Designing a minibinder against a glycerol-3-phosphate transporter

The target is an sn-glycerol-3-phosphate transporter from Betaproteobacteria, or possibly one domain of it: MATFAAPPVMAQAPAPARTDVPSPWEAPEPWRTDRFYFQTSVATVHFNPDPEHNNSQHLINLEWRLKESWLDGQWLVGAAFFDNSYSQNSQYVYGGLLWRPIEKAQPFYLKLTAGVVHGYTGEYQDKIPYNSTGYAPGIVPSMGYCYNRVCSELVLFGGAGMMLTIGLTLP

Our starting binder has 85 residues: MSKLLKKMLKILEKAMEKFIEKMKNSDDKDKKDEKIKFMEKALEDLKKFKKKVKDSDDEDTIKELIFLIFKNLFILDLYGYDIYI

Backbone model:
């Protein structure tokens, strides 16, 4: 009978558990198999400068990448908390898809999200479209690259604005 | 074949059309004609490809469509379309 020949790592017992099944924390390409992604902002630029624009977003973004796919893209949902371009506390709750379209550069990915933005209020309520209630639709494309569990994204949030992020995938 | 994808493409096309019209009426004349031509070309390419692949689910077709979608979204952001700021 073929022995379960896990070498010396199994010193404690004739173990009931299969030792050749790696922990999710030990995945060889964790950016591919990890299901959770957490990111924060590093830098923001607006190509059409406006003295009122805030380039310090203080992003906290949590994302759950699902197992299901559509159009060869991985489904995901998430929430982001940030200071908008007018320094108002804002939130974005979304669903989306993630694609890895370059066969020879699989750590590179494209992401497209859509959801609801809240936080553009008062004096700045008319700064985004369809925001008469304080809740507006949002569509946010981004691109990213991962090395192990560390990823960086370039997020295109409209108004000639781009945000660079850094983040961490977790199992 | 997804009704959701067709709806997303329709929304993107309408957004491009509306923004091109807004730019045509804009008082900002710096490189205006070049920007409008660039946007019209990107929208035209998206519309032509959509007609070509209306029932196709082949992997290379989907990949090309995704790149065209991102191209149009990038252009909207680059030229200041207010989708979320």
């Amino acid at each position: 009978m073929a022995t379960f020949a896990a070498p010396p790592v199994m010193a404690q017992a004739p173990a009931p558990a299969r030792t050749d099944v790696p922990s999710p924390w030990e995945a060889p390409e964790p950016w591919r198999t990890d299901r959770f992604y957490f990111q924060t902002s590093v830098a923001t630029v607006h190509f059409n400068p406006d003295p009122e624009h805030n380039n310090s977003q203080h992003l906290i973004n949590l994302e759950w990448r699902l197992k299901e796919s559509w159009l060869d893209g991985q489904w995901l949902v998430g929430a982001a908390f940030f200071d908008n371009s007018y320094s108002q506390n804002s939130q974005y709750v979304y669903g989306g898809l993630l694609w890895r379209p370059i066969e020879k550069a699989q750590p590179f990915y494209l992401k497209l999200t859509a959801g609801v933005v809240h936080g553009y209020t008062g004096e700045y309520q008319d700064k985004i479209p369809y925001n008469s209630t304080g809740y507006a639709p949002g569509i946010v494309p981004s691109m990213g690259y991962c090395y192990n569990r560390v990823c960086s994204e370039l997020v295109l949030f409209g108004g000639a604005g781009m945000m660079l992020t850094i983040g961490l995938t977790l199992p | 074949m997804s009704k959701l994808l067709k709806k997303m493409l329709k929304i993107l096309e309408k957004a491009m059309e509306k923004f091109i019209e807004k730019m045509k009426n804009s008082d900002d004349k710096d490189k205006k004609d070049e920007k409008i031509k660039f946007m019209e070309k990107a929208l035209e390419d998206l519309k032509k490809f959509k007609k070509k692949v209306k029932d196709s689910d082949d992997e290379d077709t989907i990949k090309e469509l995704i790149f065209l979608i991102f191209k149009n979204l990038f252009i909207l952001d680059l030229y200041g379309y207010d989708i979320y700021i």

The site is a largely hydrophobic surface of strands and loops. The binder's third helix lies across it, from target L71 and W99, past L112 and P141, to L156 and the glycine-rich turn at G158 to G161. Its first helix and tail also touch the target.

Every structure and binding verdict here is computed, not measured. Each candidate is made from the best design so far, the incumbent, and compared with it. Mutations always refer to the binder.

1. Problem: Would K22→E likely compromise the binder's hold? Solution: Yes, the predicted hold weakens. K22, in the first helix, has no lasting contact with the target, yet reversing its charge leaves the binder without a reliable placement. The contacts do not explain this loss.

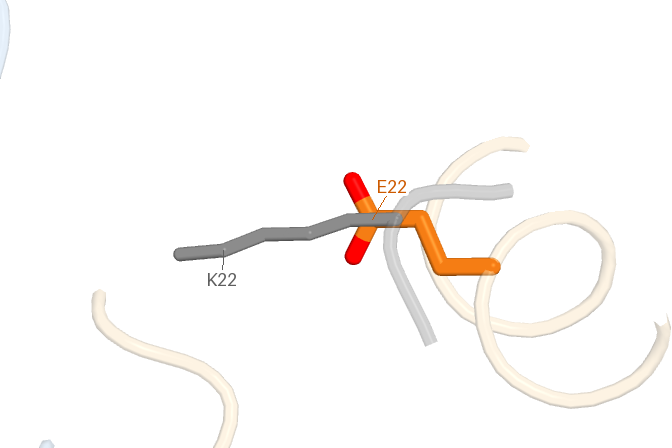
K22→E, with the old side chain gray and the new one orange; target residues, blue in close-ups, are too distant to appear. In every panel, a dashed line is a polar contact in that particular model; only those that persist from model to model count as bonds in the text.

2. Problem: Do F70→M, Y79→T and Y84→M together tend to improve or spoil binding? Solution: They are predicted to spoil it badly. In the incumbent, helical F70 rests against target W99, L110, K111, L112 and P141, Y79 grazes target N48, and tail residue Y84 meets target V140 and F157. The candidate finds no convincing position. Losing broad aromatic surfaces may be responsible, but we cannot single out one mutation.

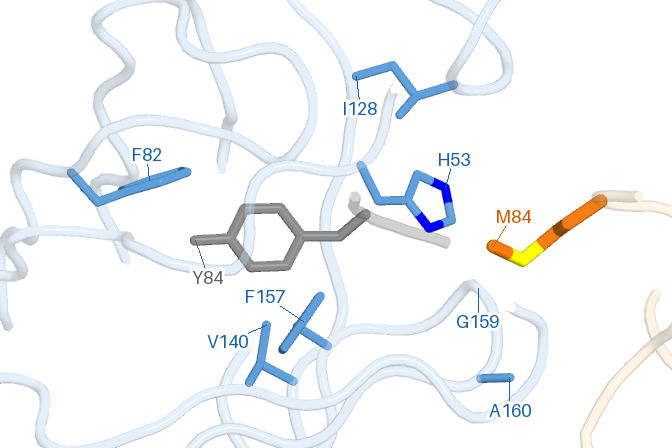
Y84→M, overlaid on the incumbent's pose, near target H53, I128, V140 and F157.

3. Problem: F74→A, keep or toss? Solution: Toss; predicted binding worsens. F74 reaches from the third helix to target L156 and M162. With alanine the placement becomes uncertain, probably because a methyl group cannot cover that greasy patch.

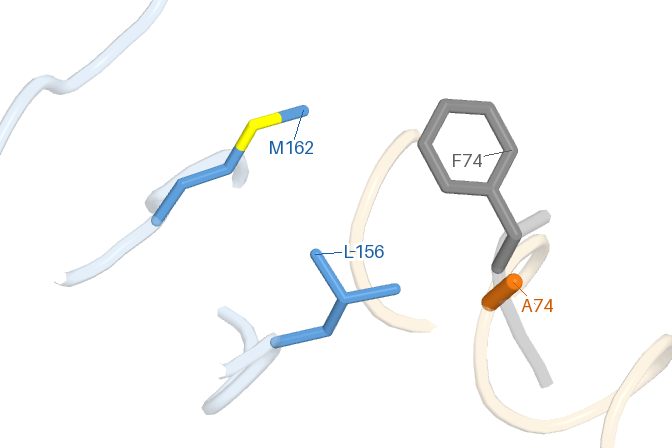
F74→A beside target L156 and M162.

4. Problem: Would I62→V, F70→Y and I83→D likely loosen the hold? Solution: Unlikely; the predicted hold tightens greatly. In the third helix, V62 retains isoleucine's contact with target L71 and adds target W70. Binder Y70 stays against target L110, L112 and P141, gives up W99 and K111, and hydrogen-bonds to the backbone of target S142. In the tail, where I83 only brushed the surface, D83 makes a backbone-to-backbone hydrogen bond with target G159. The whole binder also shifts: its L4 and L5 leave the target's W70 loop, while its M8 reaches target A114 and I139, and its I11 reaches target P137. Credit belongs to the combination, which becomes the incumbent.

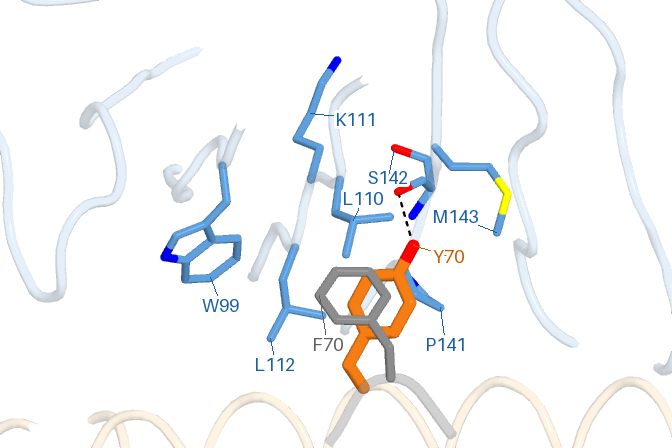
F70→Y among target W99, L110, L112, P141 and S142.

5. Problem: Can you tell me whether M8→A, E59→D and Y70→W improve or spoil binding? Solution: Modelled binding suffers severely. A8 loses methionine's contact with target A114 and scarcely reaches I139, while D59 still meets target L71. The binder's new tryptophan remains on the hydrophobic patch, but bonds to the backbone of target K111 instead of S142. Farther away, binder L78 and G80 lose target F47 and N48. Thinner packing and a bulkier ring may both contribute.

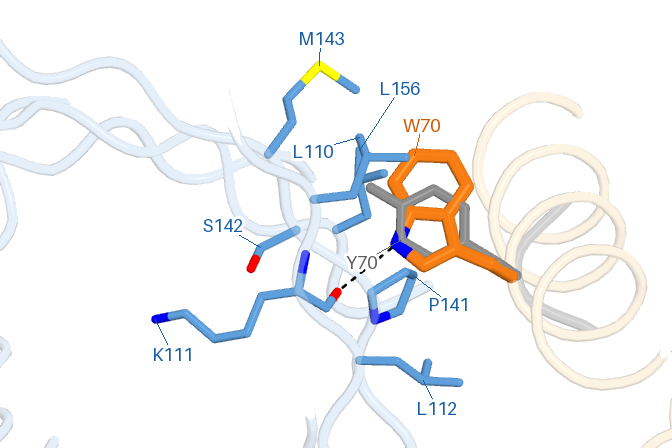
Y70→W among target K111, L112, P141, S142 and M143.

6. Problem: D77→S, keep or toss, binding-wise? Solution: Toss; expected binding falls sharply. D77, late in the third helix, lies against target L156, G158 and A160 and hydrogen-bonds to the backbone of A160 and G161. The serine candidate has no dependable pose. A carboxylate suits the backbone NH groups of a turn, and short, neutral serine probably cannot replace it.

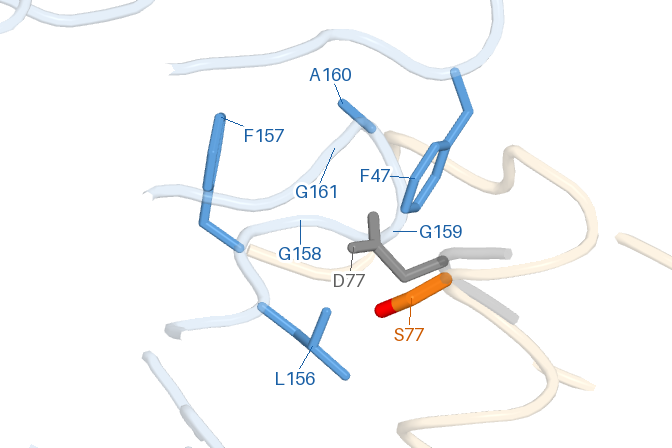
D77→S beside target L156, G158, A160 and G161.

7. Problem: Is L78→M likely to compromise the grip? Solution: Yes, the computed grip is far weaker. L78, near the end of the third helix, presses against target F47, which methionine only skims. Binder Y81 gains a backbone hydrogen bond with target G159, evidently too little compensation. Branched leucine may fit that ring better than a flexible chain does.

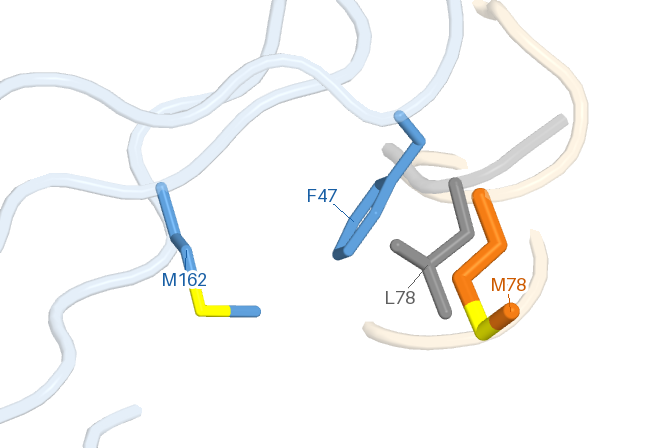
L78→M beside target F47 and M162.

8. Problem: Does Y70→F tend to help or harm binding? Solution: It is predicted to harm it greatly. Y70 lies on target L110, L112 and P141 and bonds to the S142 backbone; with phenylalanine, the binder cannot be placed reliably. Only the hydroxyl is removed, so we can infer that its hydrogen bond matters in this incumbent, although the starting design docked without it.

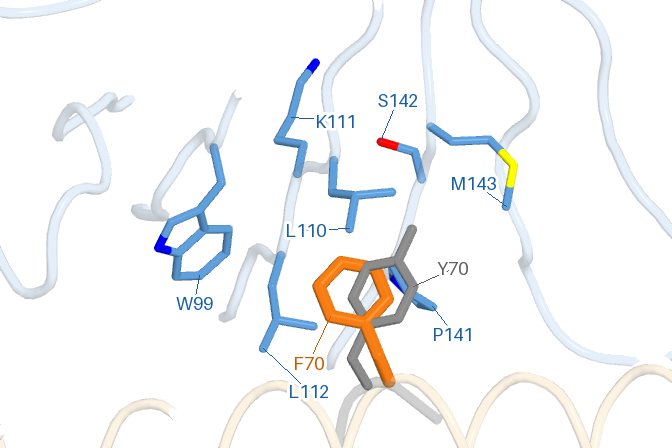
Y70→F among target L110, L112, P141 and S142.

9. Problem: K63→M, I66→W and Y81→W, keep or toss? Solution: Toss; predicted binding is much worse. In the third helix, K63 touches target L71 and forms a salt bridge with D72, while I66 meets target L71 and W99. Tail residue Y81 pairs its backbone with target A160. No trustworthy pose emerges for the candidate. Lost charge pairing and crowding by tryptophan are both plausible causes.

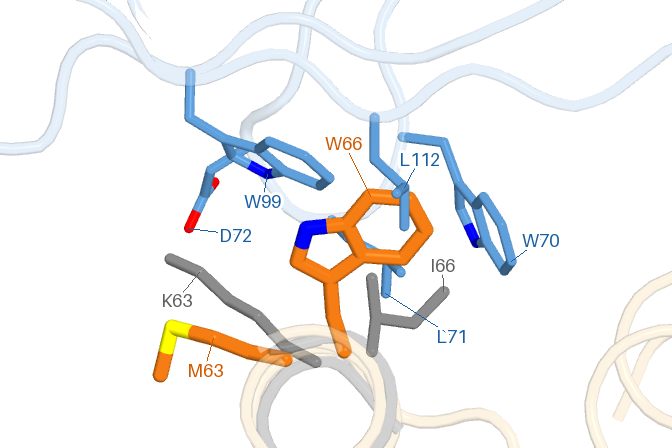
I66→W and K63→M, overlaid on the incumbent's pose, near target L71, D72 and W99.

10. Problem: Would V62→R, K63→T and I85→F likely weaken the hold? Solution: Yes, drastically, by prediction. V62 sits against target W70 and L71, K63 pairs with target D72, and terminal I85 merely brushes target P137 to I139. The candidate's placement is unresolved. Putting charge on a hydrophobic contact while deleting a salt bridge could be costly, but the individual effects are not separated.

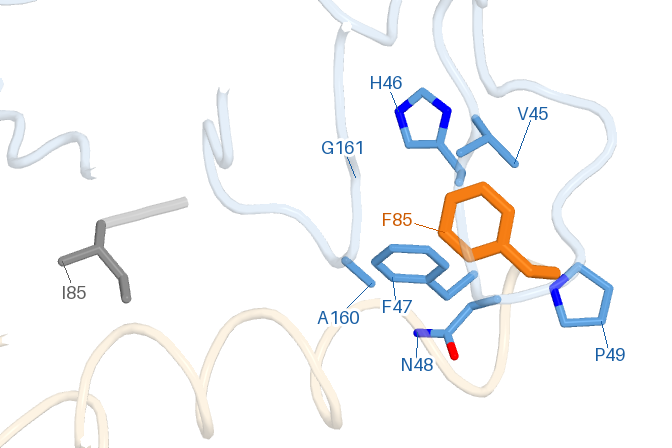
I85→F, overlaid on the incumbent's pose, near target H46, F47 and N48.

11. Problem: Would you expect K63→E, F67→W and D83→E to improve or spoil binding? Solution: They spoil computed binding by a wide margin. The incumbent's K63 pairs with target D72, its helical F67 leans on target W99, and its D83 bonds through the backbone to target G159. The candidate has no clear pose. Repulsion between binder E63 and target D72 is one suspect, though either enlarged side chain could also interfere.

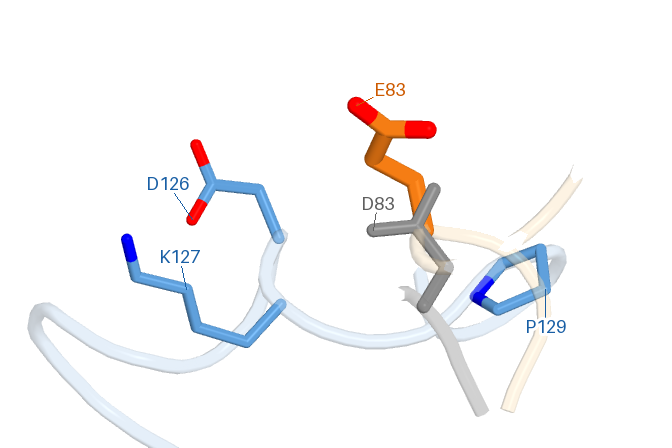
D83→E beside target D126, K127 and P129.

12. Problem: D77→Q, D83→E and Y84→F, keep or toss? Solution: Toss; modelled binding drops steeply. Binder D77 and D83 hold the target's glycine-rich turn. Binder Y84 nestles among target residues including Y86, Y120, I128 and F157, hydrogen-bonding to S85 and the K127 backbone. The mutations remove a charge, lengthen a side chain and delete a hydroxyl. Any might disturb this network, and without a credible pose we cannot see which.

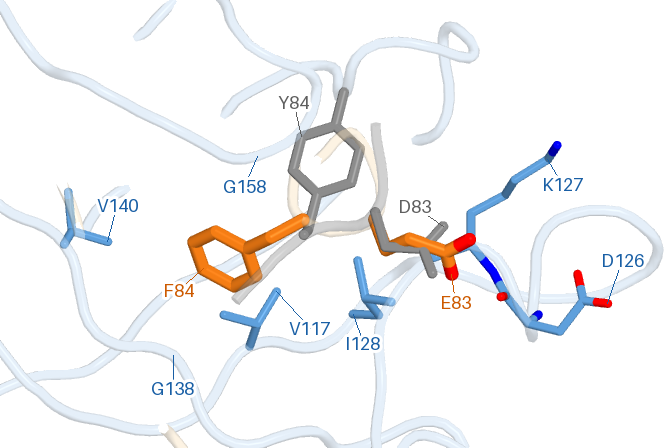
Y84→F and D83→E near target D126, K127, I128 and G158.

13. Problem: Are K63→Y, F74→W and I85→N likely to compromise the hold? Solution: Yes, the expected hold is far poorer. Tyrosine cannot reproduce K63's salt bridge with target D72, tryptophan may crowd the spot where F74 meets target M143 and L156, and asparagine makes the lightly engaged last side chain polar. These remain possibilities, since the candidate's position is uncertain.

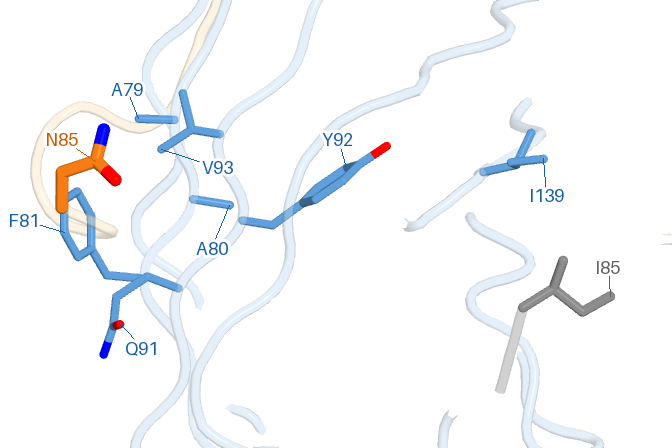
I85→N, overlaid on the incumbent's pose, near target F81, Y92 and I139.

14. Problem: Does I85→F alone tend to improve or spoil binding? Solution: It is predicted to improve it. Where isoleucine only grazed target P137 to I139, F85 lies against target F157 and G158 and makes backbone-to-backbone hydrogen bonds with I139 and F157. Binder D77 and Y81 gain bonds to the backbones of target F157 and G159 respectively, and binder Y70 settles against target S142. The ring plausibly seats the tail where its backbone can pair. This candidate becomes the incumbent. Recall that candidate 10 carried the same mutation: a losing combination can conceal a useful change.

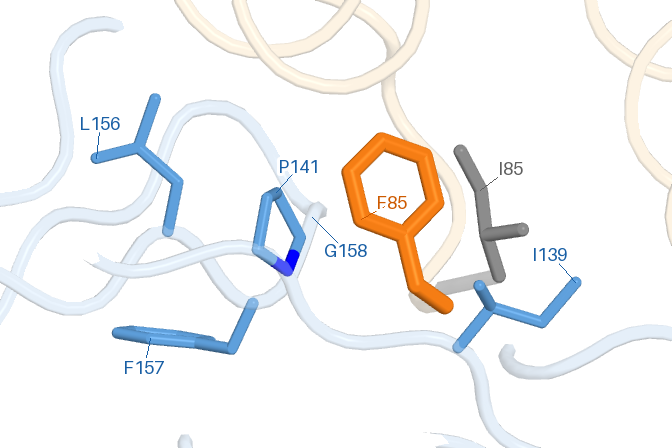
I85→F beside target I139, F157 and G158.

15. Problem: Y70→F, L73→A and D82→P, keep or toss? Solution: Toss; predicted binding is far weaker. F70 preserves most of tyrosine's packing but loses the bond to target S142. A helical turn away, A73 keeps target P141 but loses I139. In the tail, P82 trades a hydrogen bond with target N48 for glancing contact with P129 and G158. The binder shifts, its D77 releasing target A160. New contacts, including binder L12 with target I139 and binder I69 with target L112, apparently cannot offset the combined losses.

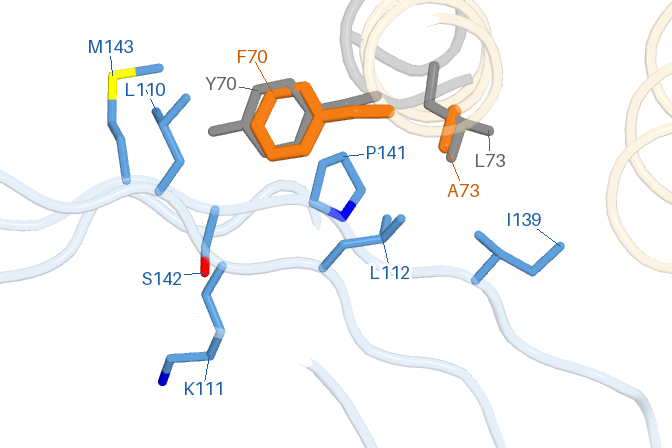
Y70→F and L73→A among target L112, I139, P141 and S142.

The best design overall is candidate 14, which carries I62→V, F70→Y, I83→D and I85→F: MSKLLKKMLKILEKAMEKFIEKMKNSDDKDKKDEKIKFMEKALEDLKKFKKKVKDSDDEDTVKELIFLIYKNLFILDLYGYDDYF

Its interface is modelled with confidence, and its predicted binding is far better than that of the starting design.

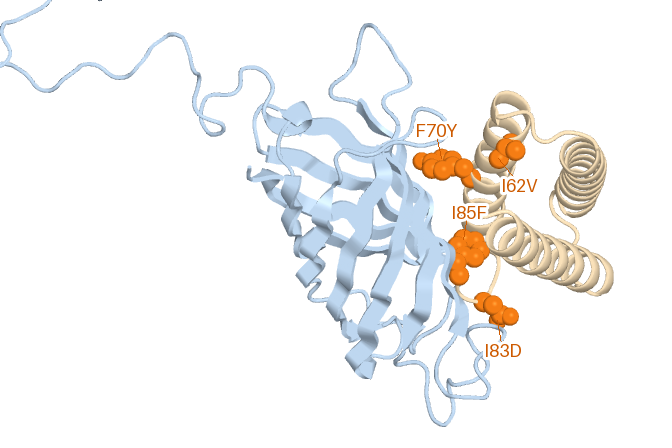
The final complex, with the target pale blue, the binder pale orange and side chains that differ from the start as orange spheres.

What, then, does this target want? The predictions favor a hydrophobic helix face with well-placed polar anchors. Single mutations give the clearest support: tyrosine at binder position 70 to reach the backbone of target S142, phenylalanine at 74 to cover target L156, aspartate at 77 for the target's glycine-rich turn, leucine at 78 against target F47, and phenylalanine at 85 to seat the tail beside target F157.

Less directly, they favor hydrophobic side chains at binder positions 8, 62, 66, 67 and 73, lysine at 63 opposite target D72, and a hydrogen-bonding tail with D82, D83 and Y84. They argue against trimming hydrophobic contacts to alanine, adding tryptophan along the helix face, and stripping the anchors of their hydroxyl or charge.